# Nanobody mutations against a Rad60/SUMO-like domain

The surface covered by this nanobody runs from a β-strand bearing exposed aromatic side chains to a neighboring helix, hydrophobic at one end and charged at the other, and takes in nearby loops. It belongs to a Rad60/SUMO-like domain-containing protein from Malvaceae. All structures and binding effects described here are computed, and none is measured.

Target sequence: MTKIKGLSRVKEEDPIVVKVQGQTQANTLNYWMGRNTPLRFLMLDYCERTGAVFEYTRFHVDGLRISSTKTPHDLEMEDGDIIDANSNQSGG

Starting nanobody (VHH): QVQLQESGGGLVQAGGSLRLSCAASGSLSGFTFVGWYRQAPGKQREFVAISYKTETDYAGSVKGRFTISRDNAKNTVYLQMNSLEPEDTAVYYCNVNSPDRAYWGQGTQVTVSA

Computed backbone of the complex, before any changes:
Amino acid sequence: MTKIKGLSRVKEEDPIVVKVQGQTQANTLNYWMGRNTPLRFLMLDYCERTGAVFEYTRFHVDGLRISSTKTPHDLEMEDGDIIDANSNQSGG
Amino acid sequence: QVQLQESGGGLVQAGGSLRLSCAASGSLSGFTFVGWYRQAPGKQREFVAISYKTETDYAGSVKGRFTISRDNAKNTVYLQMNSLEPEDTAVYYCNVNSPDRAYWGQGTQVTVSA
Repeated sequence: MTKIKGLSRVKEEDPIVVKVQGQTQANTLNYWMGRNTPLRFLMLDYCERTGAVFEYTRFHVDGLRISSTKTPHDLEMEDGDIIDANSNQSGG
Repeated sequence: QVQLQESGGGLVQAGGSLRLSCAASGSLSGFTFVGWYRQAPGKQREFVAISYKTETDYAGSVKGRFTISRDNAKNTVYLQMNSLEPEDTAVYYCNVNSPDRAYWGQGTQVTVSA
């Protein structure tokens, strides 16, 4: 997927949709959240709804682990961007 | 299906206060995020305030002046707006959402005169 940065409009949609993609397709949820809202709220809700344990769940954007204090703005996320969620306890 | 109705907007002079209300047609307890957004003429909608359980967060431009709260018994969320400035002039929208679902009110106009 190719994104064009800074060539047209700095963007703008608020709130945006963030897709949290779990280790199975059944654990994929789409969230509406503000660009300046800490991702902690999304992460906590995701774990609660999917049955994951927050302390054992890691979240990544583009393969880089993200801190729960970051916001979509901090990570330069756009509408429809994906966070990958992986639980350390979900291995076989 | 949840319907949201905002009220409490109006005309106020700078330095004044307003309290916006958003009444929901059903229980708010099933939603992840409850919040307020605003849109000024010719601008894009922007975040104002959000509530998740007992936690809240605010846009930097309104921190210290605005307070989000809710009354679960009345299925109503509030935005207390103090020390209003002309730059706060906008239509204010209530938003509630959960994964894969979002609901918006029709908005209430807030106009702050110098």

Residues are numbered sequentially along each chain, without an antibody numbering scheme. At the start, CDR3 lies along the target strand at L29 to W32, CDR2 covers the target helix around F41 to E48, and CDR1 touches both. The framework meets the target loop at D14 and P15. Mutations are always in the binder, and each candidate is built from and compared with the reference, the best design so far.

## 1. P99→L

Binder P99, in CDR3, rests against target L29, Y31 and R49, where strand and helix meet. The predicted effect of leucine is negative, and the reference stays. No reliable binding pose emerges. Proline restricts the backbone, so a plausible cost is a looser loop.

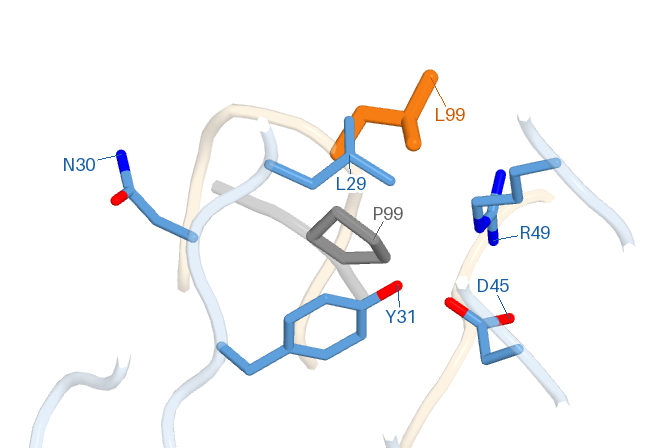
P99→L beside target L29, Y31 and R49, with the old side chain gray, the new one orange and target residues blue. Throughout, dashed lines are the polar contacts of just the one model drawn; the text counts only contacts that most of the models share.

## 2. T32→Y/K53→N/P99→E

Binder T32 hydrogen-bonds to target D45 and R49, binder K53 forms a salt bridge with target E48, and binder P99 meets the strand. This candidate is far inferior by the score and is dropped. Its placement is uncertain. Added bulk at 32, a lost positive charge and a missing proline could each contribute.

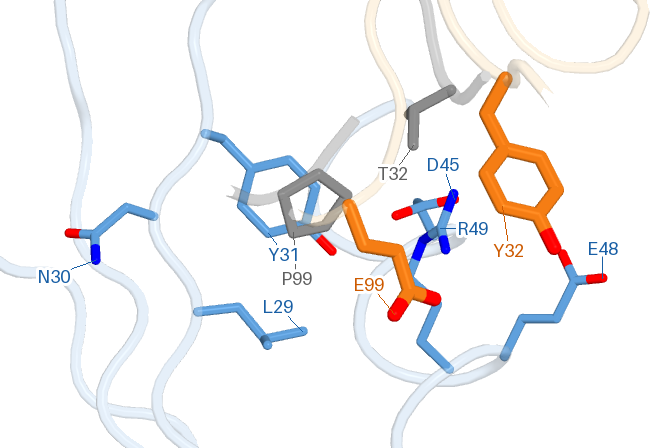
P99→E and T32→Y laid onto the reference pose, near target Y31, D45 and R49.

## 3. G30→T/Y52→W/D57→N

The backbone of binder G30 hydrogen-bonds to target R49. Binder Y52 lies on target F41, L44 and D45, and binder D57 on target P38 and F41. The combination is expected to hurt and is not kept. The complex cannot be modelled with confidence, though tryptophan may fit the helix poorly, or CDR1 may need glycine's backbone freedom.

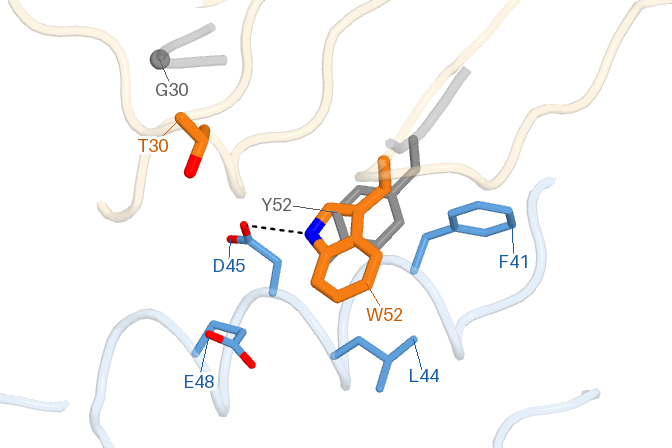
Y52→W and G30→T with target F41, L44, D45 and E48.

## 4. Y52→F/K53→L/E55→R

All three CDR2 residues face the target helix: Y52 packs against it, K53 pairs with target E48, and E55 pairs with target R40 while touching F41. The result is computed to be strongly unfavorable, leaving the reference unchanged. No dependable pose is found. Both salt-bridging residues are gone, and the new arginine might be repelled by target R40.

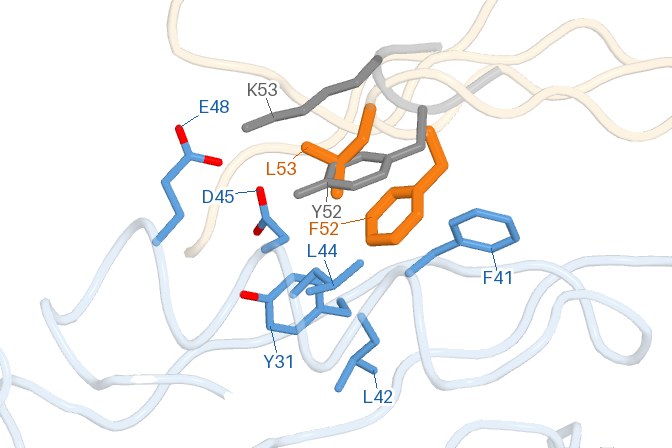
Y52→F and K53→L beside target F41, L44, D45 and E48.

## 5. R101→K

Binder R101, in CDR3, only grazes target W32. The predicted effect is about neutral, and the mutation is not adopted. Lysine makes the same marginal contact, while binder F47 picks up target N36. Keeping the charge at a peripheral position probably changes little.

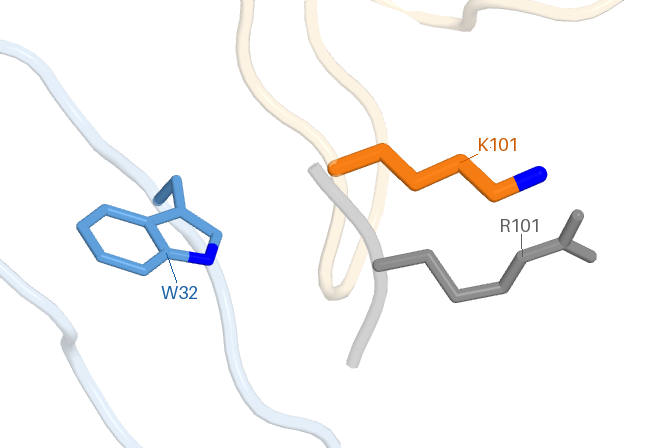
R101→K next to target W32.

## 6. T32→N/E55→Y/P99→S

Binder T32 bonds to target D45 and R49, binder E55 contacts target R40 and F41, and binder P99 sits by target Y31. Together the mutations are expected to hurt badly, and they are discarded. Without a trustworthy pose the cause is open, although losing the proline is already unfavorable in candidate 1.

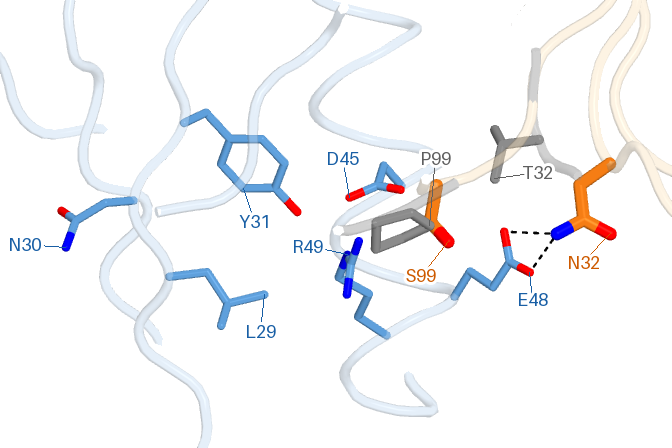
P99→S and T32→N near target L29, Y31, D45 and R49.

## 7. Y52→P/D57→E/N97→W

In CDR2, Y52 and D57 flank target F41, while N97 in CDR3 touches target W32. The predicted effect is strongly negative, so the reference holds. The binder finds no well-defined position. Proline removes an aromatic contact and may distort CDR2, and tryptophan may be too large for position 97.

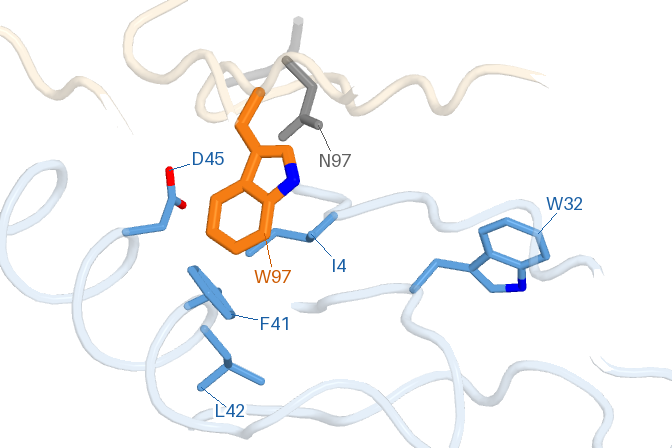
N97→W with target W32, F41, L42 and D45.

## 8. E55→L/N97→S/A102→W

Binder E55 has its salt bridge to target R40 and touches F41. Binder N97 and A102 both contact target W32. This candidate is far superior by the score and becomes the reference.

Binder L55 gives up the salt bridge but stays on target F41, and binder S97 stays on target W32. The new W102 spans target V17, N30 and W32. Binder N95 and W104 also gain contact with target W32, and binder D100 packs against target N30. The large indole probably buries surface that alanine leaves open, while leucine suits a phenyl ring, but this candidate cannot separate the contributions.

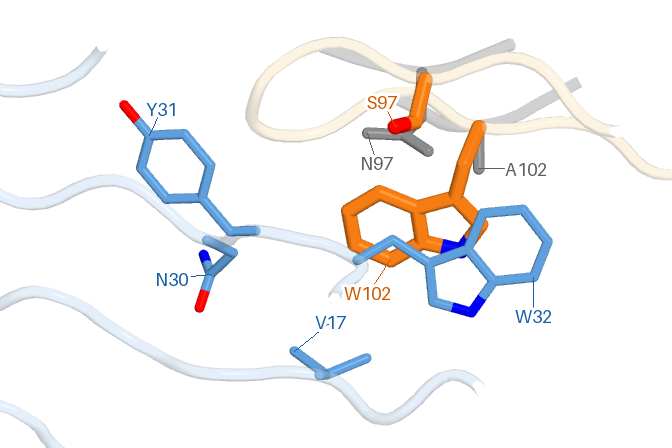
A102→W and N97→S against target V17, N30, Y31 and W32.

## 9. T54→D/R101→S/W102→G

Binder T54 and R101 have no persistent target contact, whereas binder W102 covers target V17, N30 and W32. The set is computed to be unfavorable and is not carried forward. Positions 54 and 101 remain out of contact, and glycine only brushes target W32. Binder I50 loses target T37, binder N95 loses target W32, and binder Y52 loses a hydrogen bond to the backbone of target D45. The missing indole is the likeliest cause.

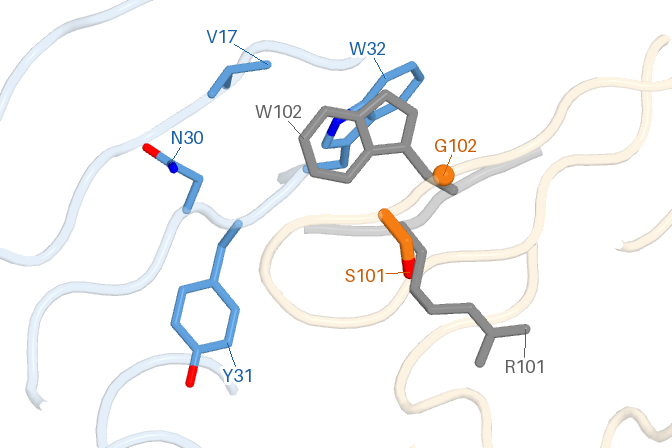
W102→G and R101→S beside target V17, N30, Y31 and W32.

## 10. F33→D/L55→F/W102→D

Binder F33 lies against target Y31 and F41, binder L55 against F41, and binder W102 over the strand. By the score, this candidate is much inferior, and it is rejected. Its pose is unreliable. Two aspartates replace aromatic rings at largely nonpolar sites, where burying charge is likely to be costly.

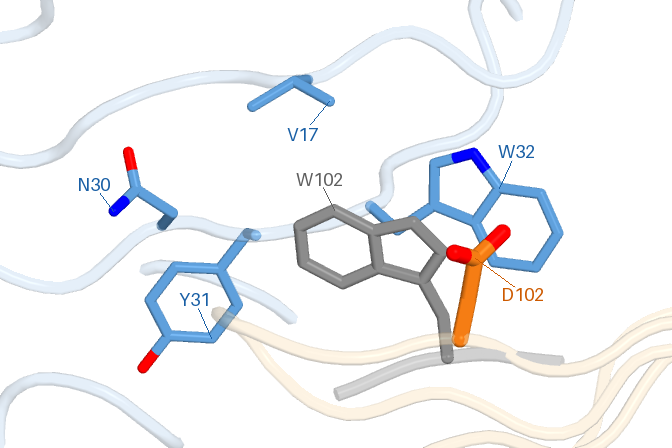
W102→D laid onto the reference pose, by target V17, N30 and W32.

## 11. L55→W/D100→Y/W102→I

Binder L55 touches target F41, binder D100 makes backbone and side-chain hydrogen bonds with target N30, and binder W102 covers target W32. A large negative effect is predicted, and the reference remains. No convincing complex forms in the model. Isoleucine lacks the indole's broad face, and the larger residues at 55 and 100 may crowd their sites.

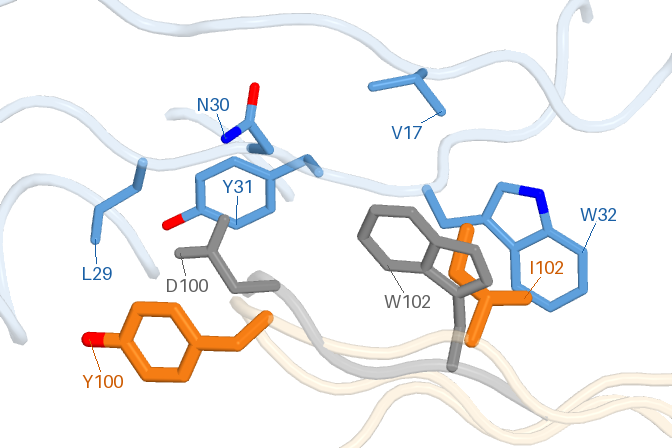
W102→I and D100→Y laid onto the reference pose, near target V17, N30 and W32.

## 12. P99→L

This mutation returns in the background of candidate 8, where binder P99 still contacts target L29, Y31 and R49. It is expected to hurt considerably and is set aside.

The binder shifts. Its L99 keeps target Y31 and R49, loses L29 and makes a backbone hydrogen bond with target W32, while binder W102 reaches target P15. The backbone pairing of binder D100 with target N30 disappears, as do the contacts of binder Y37 with target P15 and binder N95 with target W32. Leucine has a backbone NH that proline lacks, which may let CDR3 pair with the strand in a poorer arrangement.

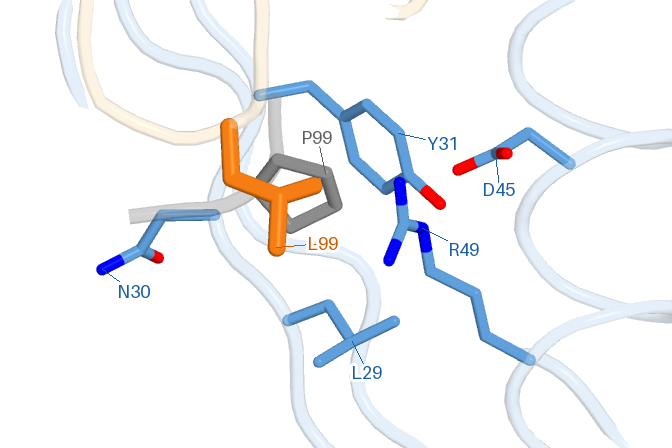
P99→L among target L29, N30, Y31 and R49.

## 13. Y52→F/D100→S/W102→Q

Binder Y52 packs on the target helix and hydrogen-bonds to the backbone of target D45. Binder D100 bonds to target N30, and binder W102 covers target W32. The combination is computed to be highly unfavorable and is not retained. No pose can be trusted, but removing a hydroxyl, a carboxylate and an indole could weaken both helix and strand contacts.

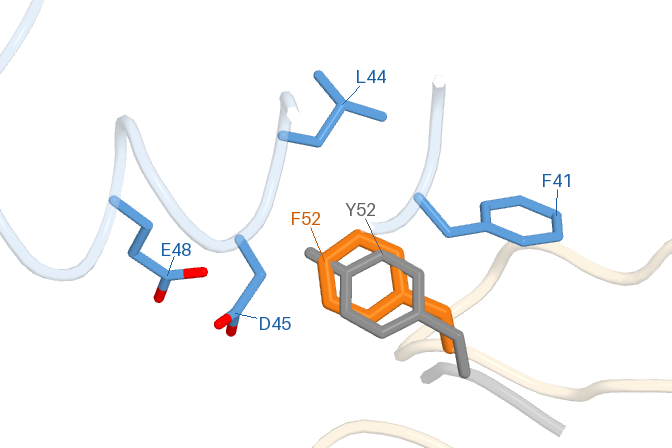
Y52→F beside target F41, L44, D45 and E48.

## 14. T32→S/D57→A/D100→E

Binder T32 now touches target D45 and hydrogen-bonds to R49. Binder D57 skims target N36, P38 and F41, and binder D100 bonds to target N30. The predicted effect is positive, making this the new reference.

Binder S32 hydrogen-bonds to both target D45 and R49, and binder S98 also bonds to R49. Binder A57 settles on target P38 and F41. Binder E100 keeps the interactions with target N30 and adds a bond to its backbone. Serine may orient its hydroxyl more freely, alanine removes charge beside nonpolar rings, and glutamate reaches farther, though none is tested alone.

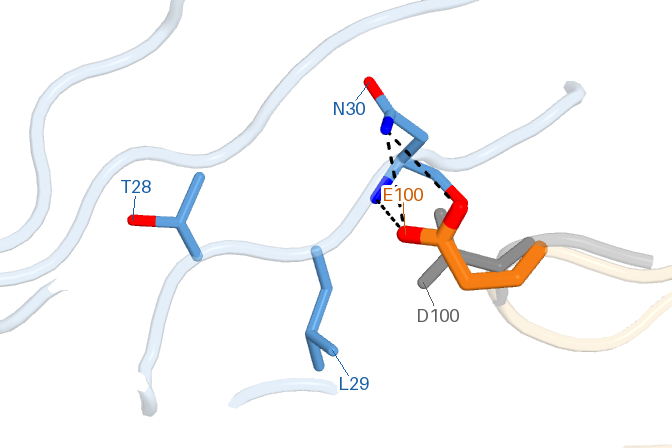
D100→E next to target T28, L29 and N30.

## 15. W102→G

Binder W102, lying over target V17, N30 and W32, is the only residue changed. Glycine is far inferior by the score, so tryptophan stays. Position 102 loses all lasting contact. Binder Y37 also lets go of target P15, binder R45 of the target D14 backbone, and binder N95 of target W32. This isolates the importance of W102 and suggests that it also steadies the neighboring framework contacts.

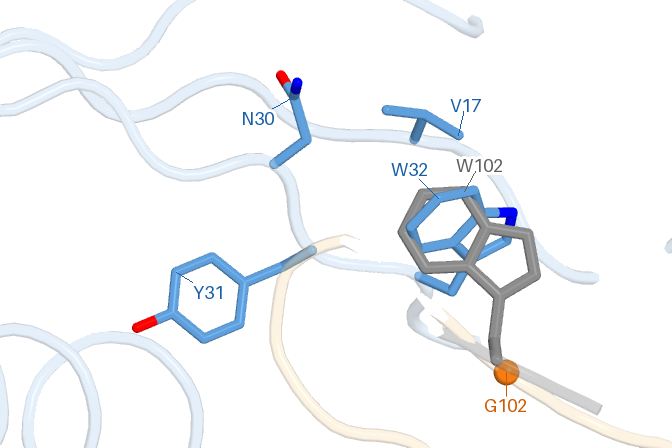
W102→G by target V17, N30, Y31 and W32.

## 16. G30→Y/S32→G/Y52→T

Binder G30 is only loosely in touch with target R49, and binder S32 bonds to target D45 and R49. Binder Y52 covers target F41, L44 and D45, with hydrogen bonds to the D45 backbone and E48. The mutations are expected to hurt severely and are abandoned. The binder's position is unresolved. Losing the serine hydroxyl and tyrosine ring plausibly undermines its hold on the helix.

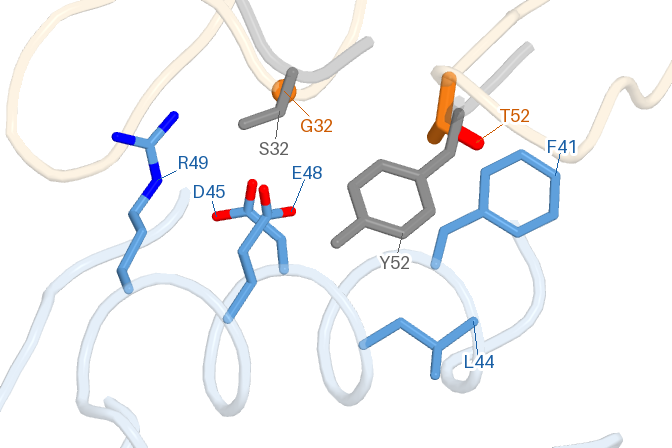
Y52→T and S32→G facing target F41, D45, E48 and R49.

## 17. L55→V/T56→F/P99→L

Binder L55 rests on target F41, which binder T56 only just reaches, and binder P99 contacts target L29, Y31 and R49. The predicted effect is sharply negative, and the reference stands. No credible pose results. P99→L is unfavorable alone in two backgrounds, so it may account for this without the CDR2 mutations.

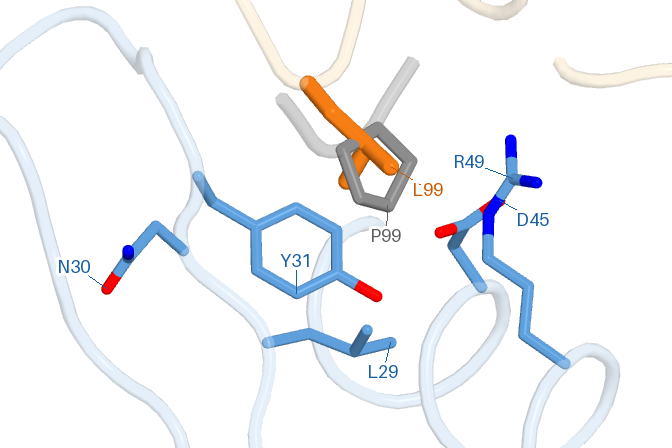
P99→L near target L29, N30, Y31 and R49.

## 18. I50→V

Binder I50, in CDR2, sits on target T37 and F41. Valine is computed to be favorable and enters the reference.

It keeps both contacts with one carbon fewer. Binder G30 regains its backbone hydrogen bond to target R49, binder S32 packs against target D45, and binder F33 reaches target M33. In exchange, binder Y37 loses target P15, binder R45 loses the target D14 backbone, and binder A57 loses target F41. The smaller side chain may let CDR1 settle closer, although the contacts do not clearly explain the net gain.

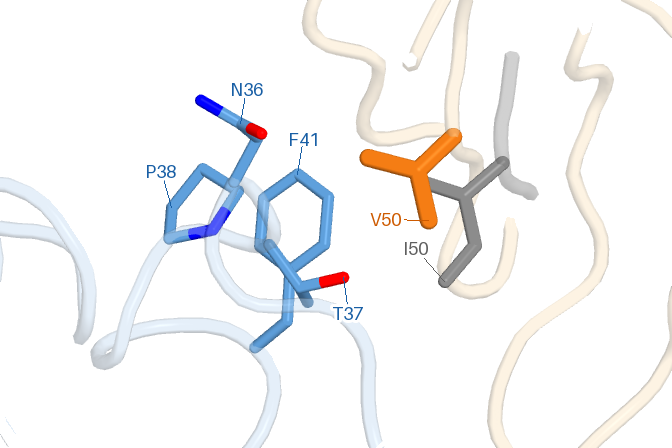
I50→V beside target N36, T37, P38 and F41.

## The resulting design

Candidate 18 is the best overall, carrying T32→S/I50→V/E55→L/D57→A/N97→S/D100→E/A102→W. It is far superior to the start by the score, and its interface is predicted with confidence.

Final sequence: QVQLQESGGGLVQAGGSLRLSCAASGSLSGFSFVGWYRQAPGKQREFVAVSYKTLTAYAGSVKGRFTISRDNAKNTVYLQMNSLEPEDTAVYYCNVSSPERWYWGQGTQVTVSA

In the final model, binder S97 hydrogen-bonds to the backbone of target W32. Binder W102 lies on target P15, W32, M33 and G34, so the ring's exact placement varies between models, with target W32 the constant partner.

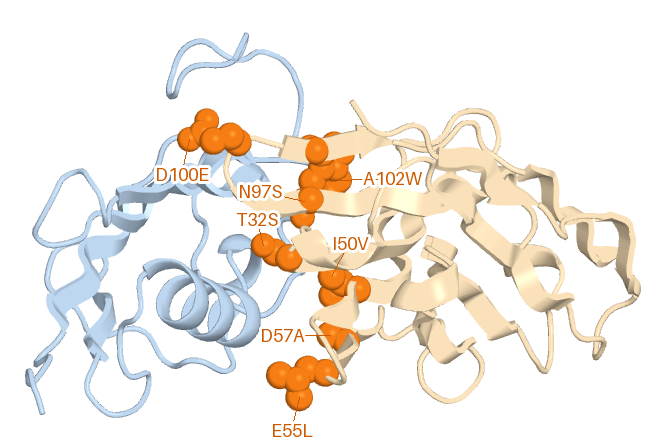
The whole final complex, with the target pale blue, the binder pale orange and side chains that differ from the start as orange spheres.

## What this target wants from a binder

Along the target strand, the predictions favor tryptophan at binder 102 to cover target W32, and proline at 99 against target L29, Y31 and R49. Single mutations support both choices. An acidic residue at binder 100 supplies hydrogen bonds to target N30, alongside the backbone pairing.

Around target T37, P38 and F41, they favor binder F33 surrounded by modest nonpolar side chains: V50, L55 and A57. The salt bridge to target R40 appears dispensable. Farther along the helix, target D45, E48 and R49 are matched by a small hydroxyl residue at binder 32, tyrosine at 52 and lysine at 53. Apart from V50, these preferences rest on combined mutations and are less certain.

The predictions most clearly disfavor replacing binder P99 or stripping away the W102 side chain. More tentatively, they argue against replacing binder Y52, putting charge at 33 or 102, and adding bulky rings at 32, 55, 97 or 100.